A nanobody against the Hpt domain-containing protein of Sphingorhabdus sp.

Target, the Sphingorhabdus Hpt domain-containing protein: MPNVLTTDKDVLLQAIKDHSEAEEHSSRADDVTDSKTQRSAQRLAERIPAYLENCSHNVTIMQEALDRADFEAVAILGHNLRGSGGAFGFQAITDFGAGLELASEDNDLEKARTLLRALSSYLKGIEIPA

Starting nanobody, numbered sequentially along the chain: QVQLVESGGGLVQPGGSLRLSCAASGSTFSENAVGWYRQAPGKQRELVAHINIFGRTGYADSVKGRFTISRDNAKNTVYLQMNSLKPEDTAVYYCNEAFYIDYGGRPYVRPANDSWGQGTQVTVSS

Predicted structure:
């Protein structure tokens, strides 16, 4: 099937840039140093690739922790995802973090592994389609 | 590995309702978002609605307020409730797993699988 959702890295990156500019425009309503606000929004967008790479690394760490039944490590990293996802504009990452915290509180290995596989798939979906 | 089967289509008059089902074999629905797509004759397939594993949804503007997507992970089934149907809703409807990114309220959704089911025909006609 050709190109029903022909979205690639450039389109995703443009969506990220458009969101950052919308945030910048909203902040401009406060009328405080517009060029600083623009540069801050631009710097956040530039950090997104590194943030997502770090999220992928933390998935690996949590998978290894679950092999040892170390739910406390998963809860800590889940909490960090919950706290950071929204700041970078990714509500799904916040939701994954909250889910991992809850699964860790319940010592629910299967649920934690399912959430980690889903998070891994989510992060791969952000990577460039051909 | 996931086999998705669409059902629930049919012939209905304008203003009518239909409920489509997307059933999966196996247990993979809990890991992925799902999208409903449609393709009218001579047109490209388009995304109609999507739902992620946490229940967050999104809709094409042409169906907002009329269509509702939902999922039942226990049954490995995703539903599309279609109300107030119009002739322009006539199409073959397909479901597929989806990569879903919800950055800043702007969903980027693409099918996770290259293969599609047979779909289910919806025809809205007097």
């Amino acid at each position: 099937m050709p190109n029903v959702l022909t979205t690639d890295k450039d389109v995703l990156l443009q969506a990220i840039k458009d969101h950052s500019e919308a945030e910048e425009h909203s902040s401009r309503a406060d009328d405080v140093t517009d060029s600083k606000t623009q540069r801050s929004a631009q710097r956040l967008a530039e950090r997104i690739p590194a943030y997502l790479e770090n999220c992928s690394h933390n998935v690996t760490i949590m998978q290894e922790a679950l092999d040892r039944a170390d739910f406390e490590a998963v809860a800590i990293l889940g909490h960090n995802l919950r706290g950071s996802g929204g700041a970078f504009g990714f509500q799904a990452i916040t939701d994954f973090g909250a889910g991992l915290e809850l699964a860790s509180e319940d010592n629910d290995l299967e649920k934690a592994r399912t959430l980690l596989r889903a998070l891994s798939s989510y992060l791969k979906g952000i990577e460039i389609p051909a | 590995q996931v086999q998705l089967v669409e059902s629930g289509g049919g012939l209905v008059q304008p203003g009518g309702s239909l409920r489509l089902s997307c059933a999966a074999s196996g247990s993979t629905f809990s890991e992925n978002a799902v999208g409903w797509y449609r393709q009218a004759p001579g047109k490209q397939r388009e995304l109609v609605a999507h739902i992620n594993i946490f229940g967050r949804t999104g809709y094409a503007d042409s169906v907002k307020g009329r269509f509702t997507i939902s999922r039942d992970n226990a049954k490995n089934t995703v539903y599309l409730q279609m109300n107030s149907l119009k002739p322009e809703d006539t199409a073959v409807y397909y479901c597929n797993e989806a990569f879903y990114i919800d950055y800043g309220g702007r969903p980027y959704v693409r099918p996770a699988n290259d293969s599609w089911g047979q779909g289910t025909q919806v025809t809205v006609s007097s």

The structures and binding effects described here, however plausible, were computed and not measured.

The E31P variant was predicted to bind far less strongly than the starting design, the first baseline. Glu31 in the binder's CDR1 had rested against target Arg117 and Ala118, forming a salt bridge with the arginine, and the variant could not be placed reliably. Proline removes the charge and restricts the backbone, and either may have mattered.

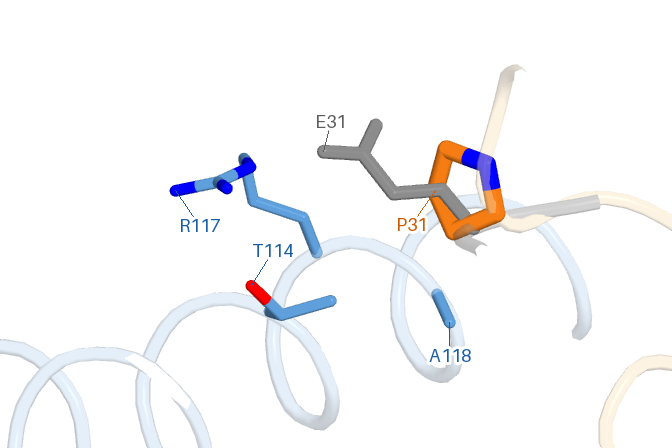
E31P laid onto the earlier pose, with the old side chain gray, the new one orange, and target Thr114, Arg117 and Ala118 blue. Only one of the repeated predictions is pictured each time, with dashes for its possible hydrogen bonds; some don't hold up in repeat predictions, and the text doesn't count them.

With F99L installed, the nanobody was expected to be an inferior binder. Leucine at this CDR3 position still met target Gly125, but binder Tyr103 lost contact with target Phe88. A flat ring may lie better than a branched side chain over the helix surface that a glycine leaves exposed.

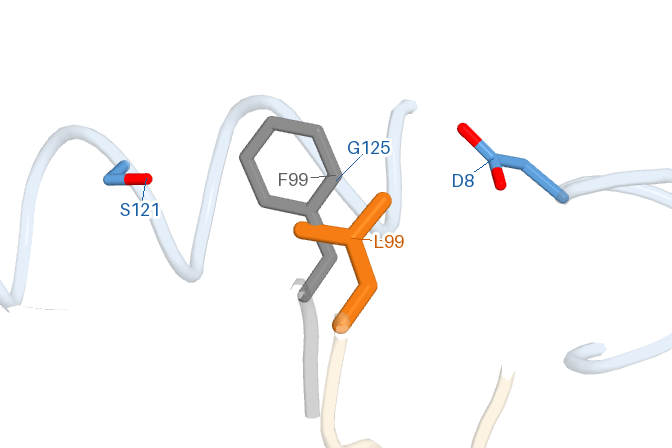
F99L near target Asp8, Ser121 and Gly125.

R110I rendered the modelled binder much less sticky toward the target. Arg110 in CDR3 had only grazed target Lys124 and Gly125, yet no dependable binding mode emerged with isoleucine. Such light contacts did not explain so large a loss.

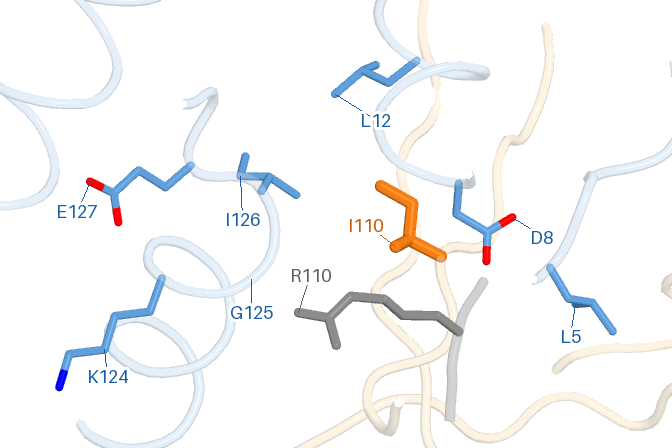
R110I near target Asp8, Lys124, Gly125 and Glu127.

Judged against the baseline, the variant with E31L, I53E and P111A had a far looser predicted hold. It gave up the salt bridge to target Arg117 and put a charge where CDR2 Ile53 had leaned on target Phe96, while binder Pro111 had made no lasting contact. The first two changes looked chemically costly, but none was isolated.

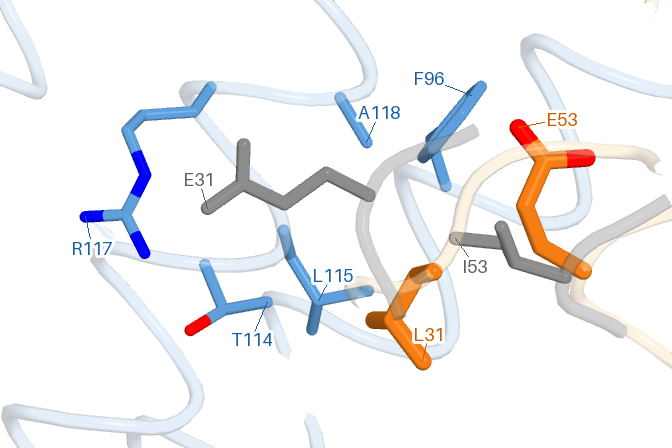
E31L and I53E near target Phe96, Arg117 and Ala118.

Introduced together, F54M, Y103H and Y108R produced a large loss in computed binding. Binder Phe54 had lain against target Asp95, Phe96 and Leu115, and binder Tyr103 had nestled among target Ile16, His19, Ile48, Phe88, Gly89 and Phe90. Binder Tyr108 had no consistent partner. Flexible methionine and smaller, more polar histidine probably filled these largely hydrophobic sites poorly, though the arginine may also have contributed.

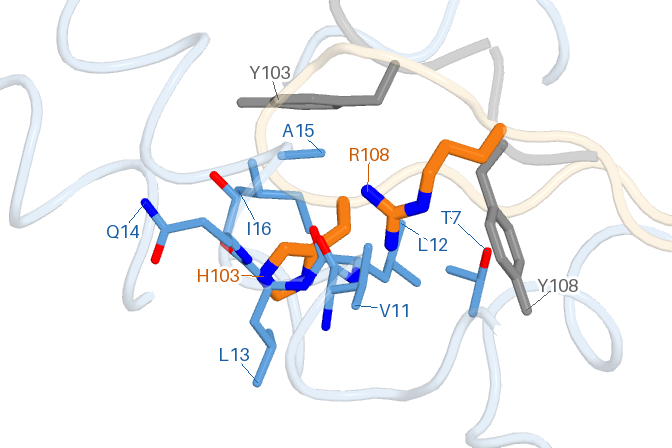
Y103H and Y108R laid onto the earlier pose, near target Val11, Leu12 and Ile16.

For this binder, R56S was predicted to hinder binding. Arg56 in CDR2 had contacted target Gln91 and paired with target Asp95. Serine is short and uncharged, so the missing salt bridge was a likely cause, although the variant's placement was uncertain.

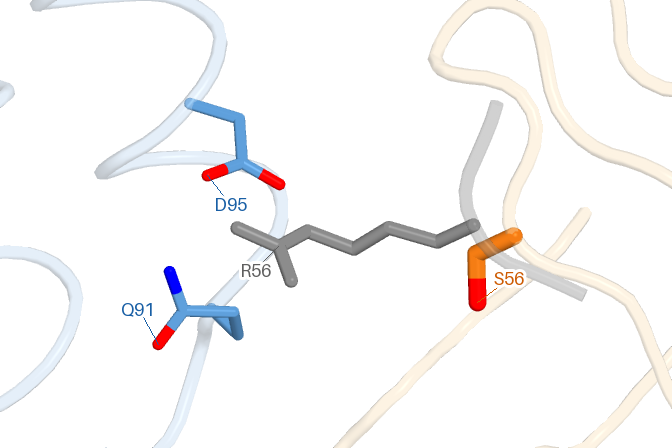
R56S near target Gln91 and Asp95.

The variant with D102P and G104Y was expected to bind far less strongly. In CDR3, Asp102 had hydrogen-bonded to target Tyr122 and the target backbone at Ala92, while Gly104 had bonded backbone to backbone with target Gly89. Proline lacks aspartate's polar groups, and tyrosine might crowd the loop. The starting design remained the baseline.

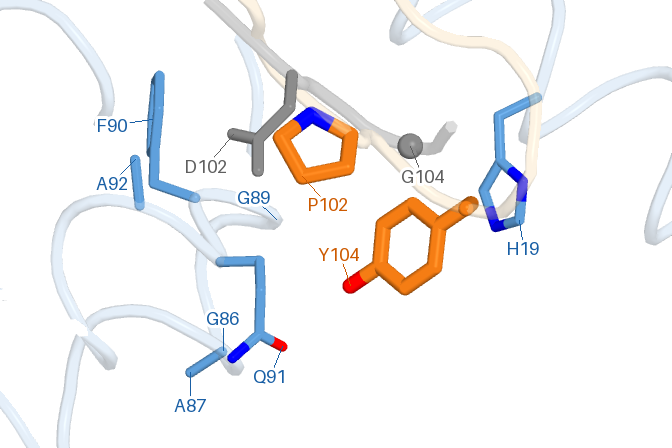
D102P and G104Y near target His19, Gly89 and Ala92.

With F99A and G104N installed, the nanobody was predicted to be a superior binder, and it became the baseline. Binder Asn104 kept the backbone bond to target Gly89 and added packing and a hydrogen bond with target His19, while binder Ala99 lost steady contact with target Gly125. Elsewhere, binder Leu47 reached target Leu5, but binder Asn32 and Tyr103 let go of target Ser121 and Phe88, respectively. The new polar contact may have helped, but this variant did not separate the mutations.

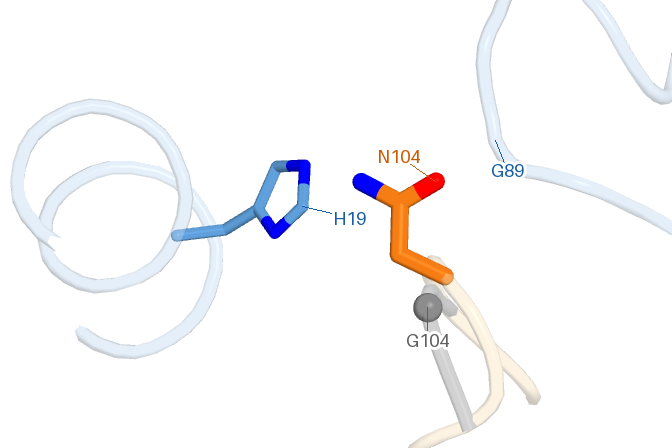
G104N near target His19 and Gly89.

Y100D made the modelled binder stickier toward the target and was carried forward. Both side chains at this CDR3 position only brushed target Tyr122, but neighbouring Ile101 now settled against that ring. Binder Leu47 left target Leu5, and binder Asp102 lost its hydrogen bonds to the target backbone at Gln91 and Ala92. These mixed changes did not clearly explain the gain, which may have come from loop shape.

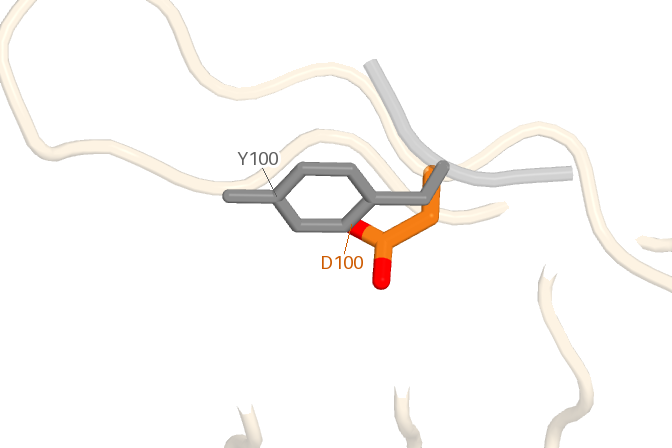
Y100D, with no target residue close enough to be drawn.

Against this baseline, E31I, F54L and R110H together gave a much looser computed hold. They replaced the salt-bridge partner of target Arg117, the ring beside target Phe96, and an arginine that by now hydrogen-bonded to the backbone of target Gly125. Any of these could have been responsible.

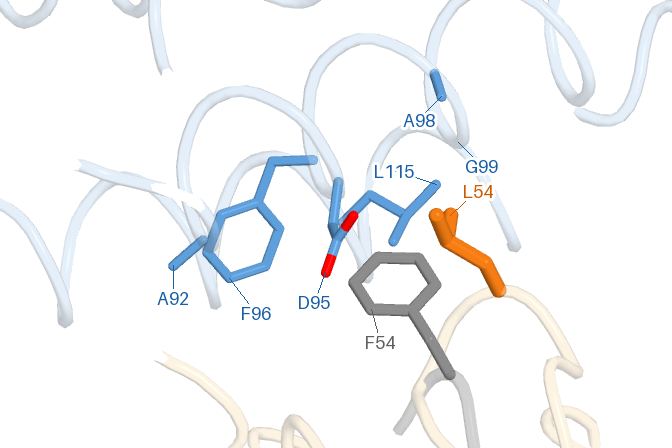
F54L near target Asp95, Phe96 and Leu115.

Introduced into the baseline, E31D, D100E and R110K produced a large predicted loss in binding. Each kept its charge, which suggested that geometry mattered too. A shorter acid at binder position 31 might fall short of target Arg117, a longer one at 100 might disturb the loop, and lysine might miss the bond to target Gly125. No trustworthy structure emerged to decide among these.

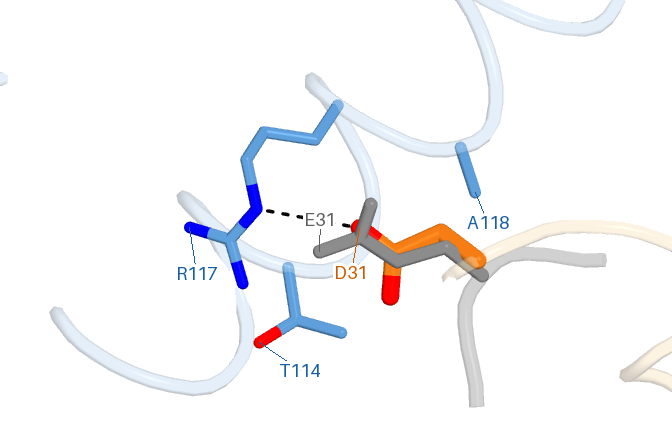
E31D near target Thr114, Arg117 and Ala118.

The combination of R56S, I101L and P111I was computed to hinder binding severely. R56S, which removes the salt bridge to target Asp95, had already been unfavorable alone. Binder Ile101 had fitted among target Leu12, Tyr122, Gly125 and Ile126, where leucine's different branching may have added to the cost. Binder Pro111 had no stable contact, but could have stiffened the loop.

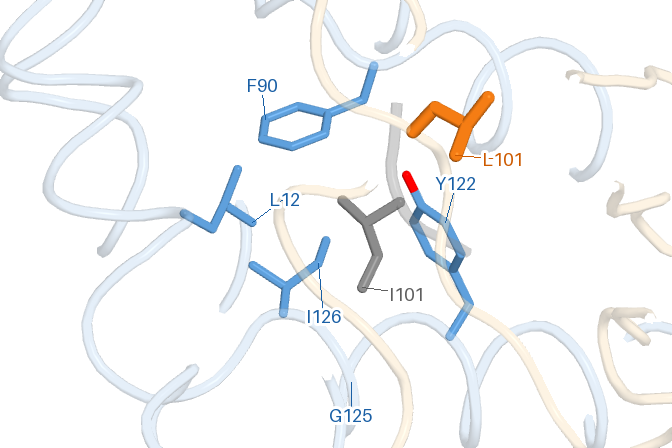
I101L laid onto the earlier pose, near target Leu12, Tyr122, Gly125 and Ile126.

The N32Y variant was predicted to bind far less strongly. In the baseline, CDR1 Asn32 was again hydrogen-bonded to target Ser121. An earlier variant had improved while losing that bond, so tyrosine's bulk seemed a likelier cause than the missing bond alone.

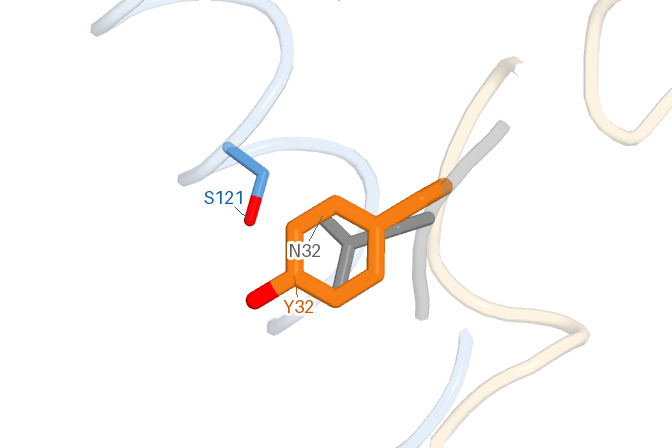
N32Y near target Ser121.

With T57D, A99F and P107R installed, the nanobody was expected to be a better binder, and all three entered the baseline. The restored Phe99 covered target Gly125, while binder Asp57 and Arg107 made no persistent target contact. Binder Asp102 gained packing with target Phe90 and Gln91 and a hydrogen bond to the latter's backbone. Binder Tyr103 lost packing against target His19, though it was hydrogen-bonded to it. CDR3 may have been seated better, but no single mutation could be credited.

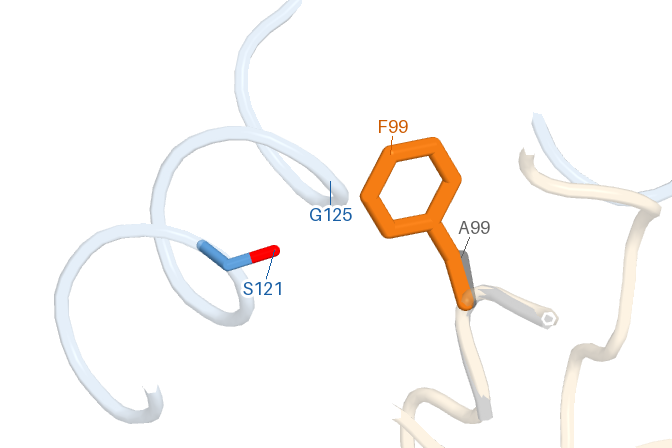
A99F near target Ser121 and Gly125.

D102W with Y103K left the modelled binder far less sticky. Binder Asp102 had hydrogen-bonded to target Gln91, Ala92 and Tyr122, a network that bulky tryptophan was unlikely to preserve. Lysine brought a charge to where binder Tyr103 had sat among target Leu12, Ile16, Ile48 and Phe90. Either mismatch might have sufficed.

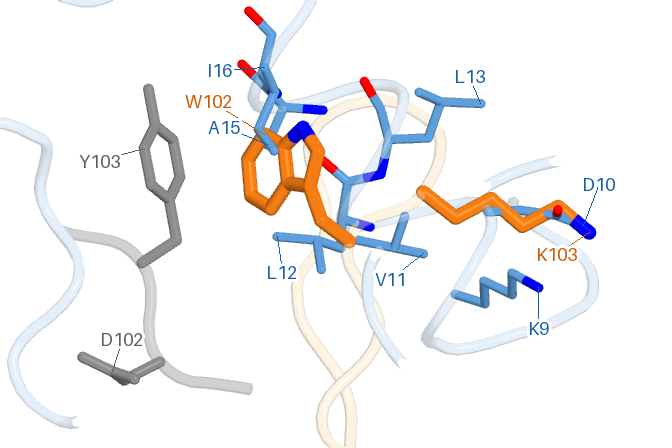
D102W and Y103K laid onto the earlier pose, near target Leu12, Ala15 and Ile16.

Compared with the baseline, the D100N variant's predicted hold was looser. Asparagine, like aspartate, only skimmed target Tyr122, but the backbone of binder Asp102 lost its hydrogen bond to that residue. Since the side chains are similar in size, the charge at binder position 100 may have helped to position the loop.

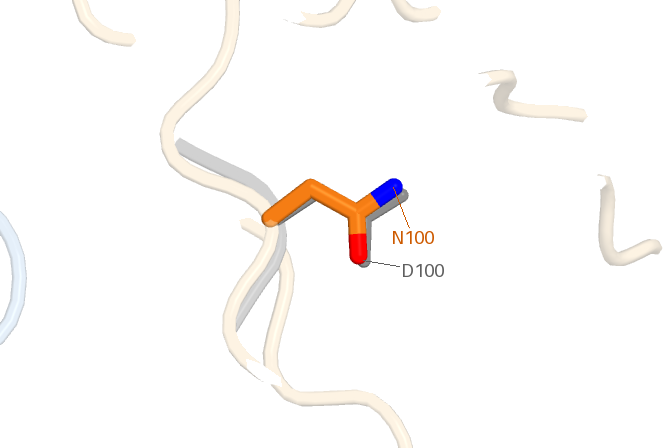
D100N, with no target residue near enough to show.

Added to the baseline, D102Q and V109K produced a large drop in computed binding. Glutamine is longer than aspartate and neutral, which probably suited the site at target Gln91, Ala92 and Tyr122 poorly. Binder Val109 had bonded to target Asp8 through its backbone, which lysine could in principle also do, but its share in the loss remained unknown.

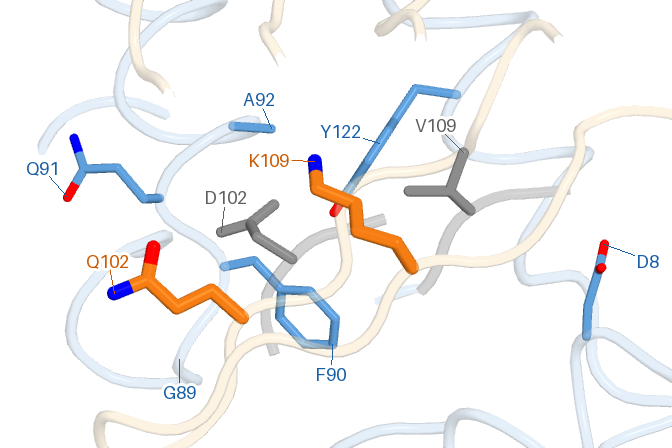
D102Q and V109K near target Asp8, Gln91, Ala92 and Tyr122.

The reversion N104G was predicted to be neutral for binding, and the baseline kept Asn104. Both residues made the backbone hydrogen bond to target Gly89, and the asparagine's earlier contact with target His19 was already absent. Its side chain apparently added little in this setting.

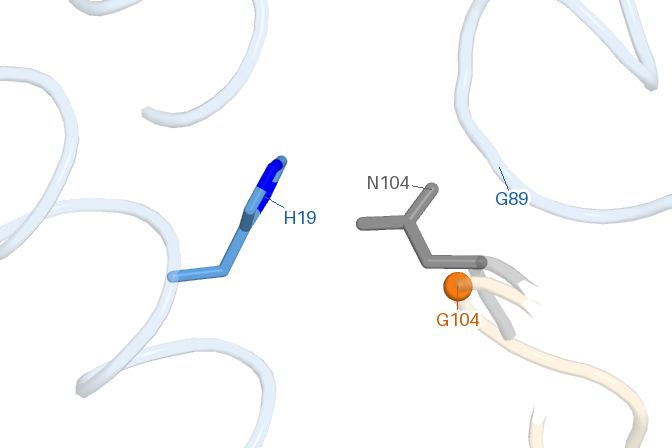
N104G near target His19 and Gly89.

The best design overall carried T57D, Y100D, G104N and P107R, and was predicted to bind far more strongly than the start, with a confidently modelled interface.

Final nanobody: QVQLVESGGGLVQPGGSLRLSCAASGSTFSENAVGWYRQAPGKQRELVAHINIFGRDGYADSVKGRFTISRDNAKNTVYLQMNSLKPEDTAVYYCNEAFDIDYNGRRYVRPANDSWGQGTQVTVSS

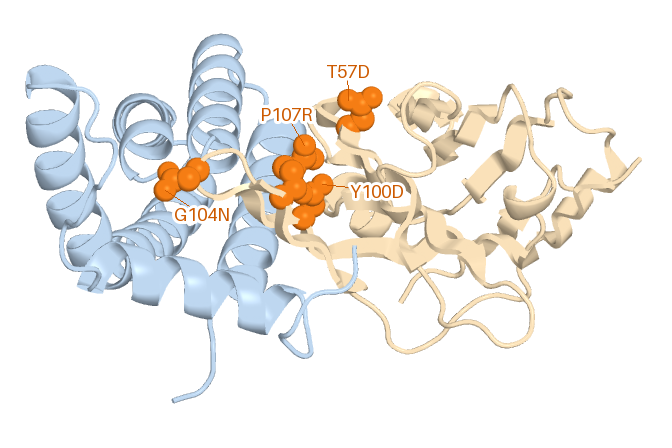
The final complex, with the target pale blue, the binder pale orange and the side chains that differ from the start as orange spheres.

The predictions favored a CDR3 that combined hydrophobic packing with closely fitted hydrogen bonds. Binder Ile101 and Tyr103 supplied branched and aromatic side chains for the surface around target Leu12, Ile16, Phe90 and Ile126, and the short acid Asp102 engaged target Gln91, Ala92 and Tyr122. Glycine or asparagine at binder position 104 served for the backbone bond to target Gly89. Aspartate was preferred to tyrosine or asparagine at 100, and phenylalanine to leucine at 99, though alanine there appeared in an improved variant. Arg110 was best retained near target Gly125, despite the like charge of target Lys9 nearby.

Outside CDR3, the predictions favored salt bridges from binder Glu31 and Arg56 to target Arg117 and Asp95, respectively, a compact polar Asn32 facing target Ser121, and hydrophobic Ile53 and Phe54 against target Phe96. Single mutations in the binder argued against proline at 31, tyrosine at 32, serine at 56 and isoleucine at 110. Replacing binder residues 53, 54 or 101 to 103 also looked best avoided, although that evidence came only from combined mutations.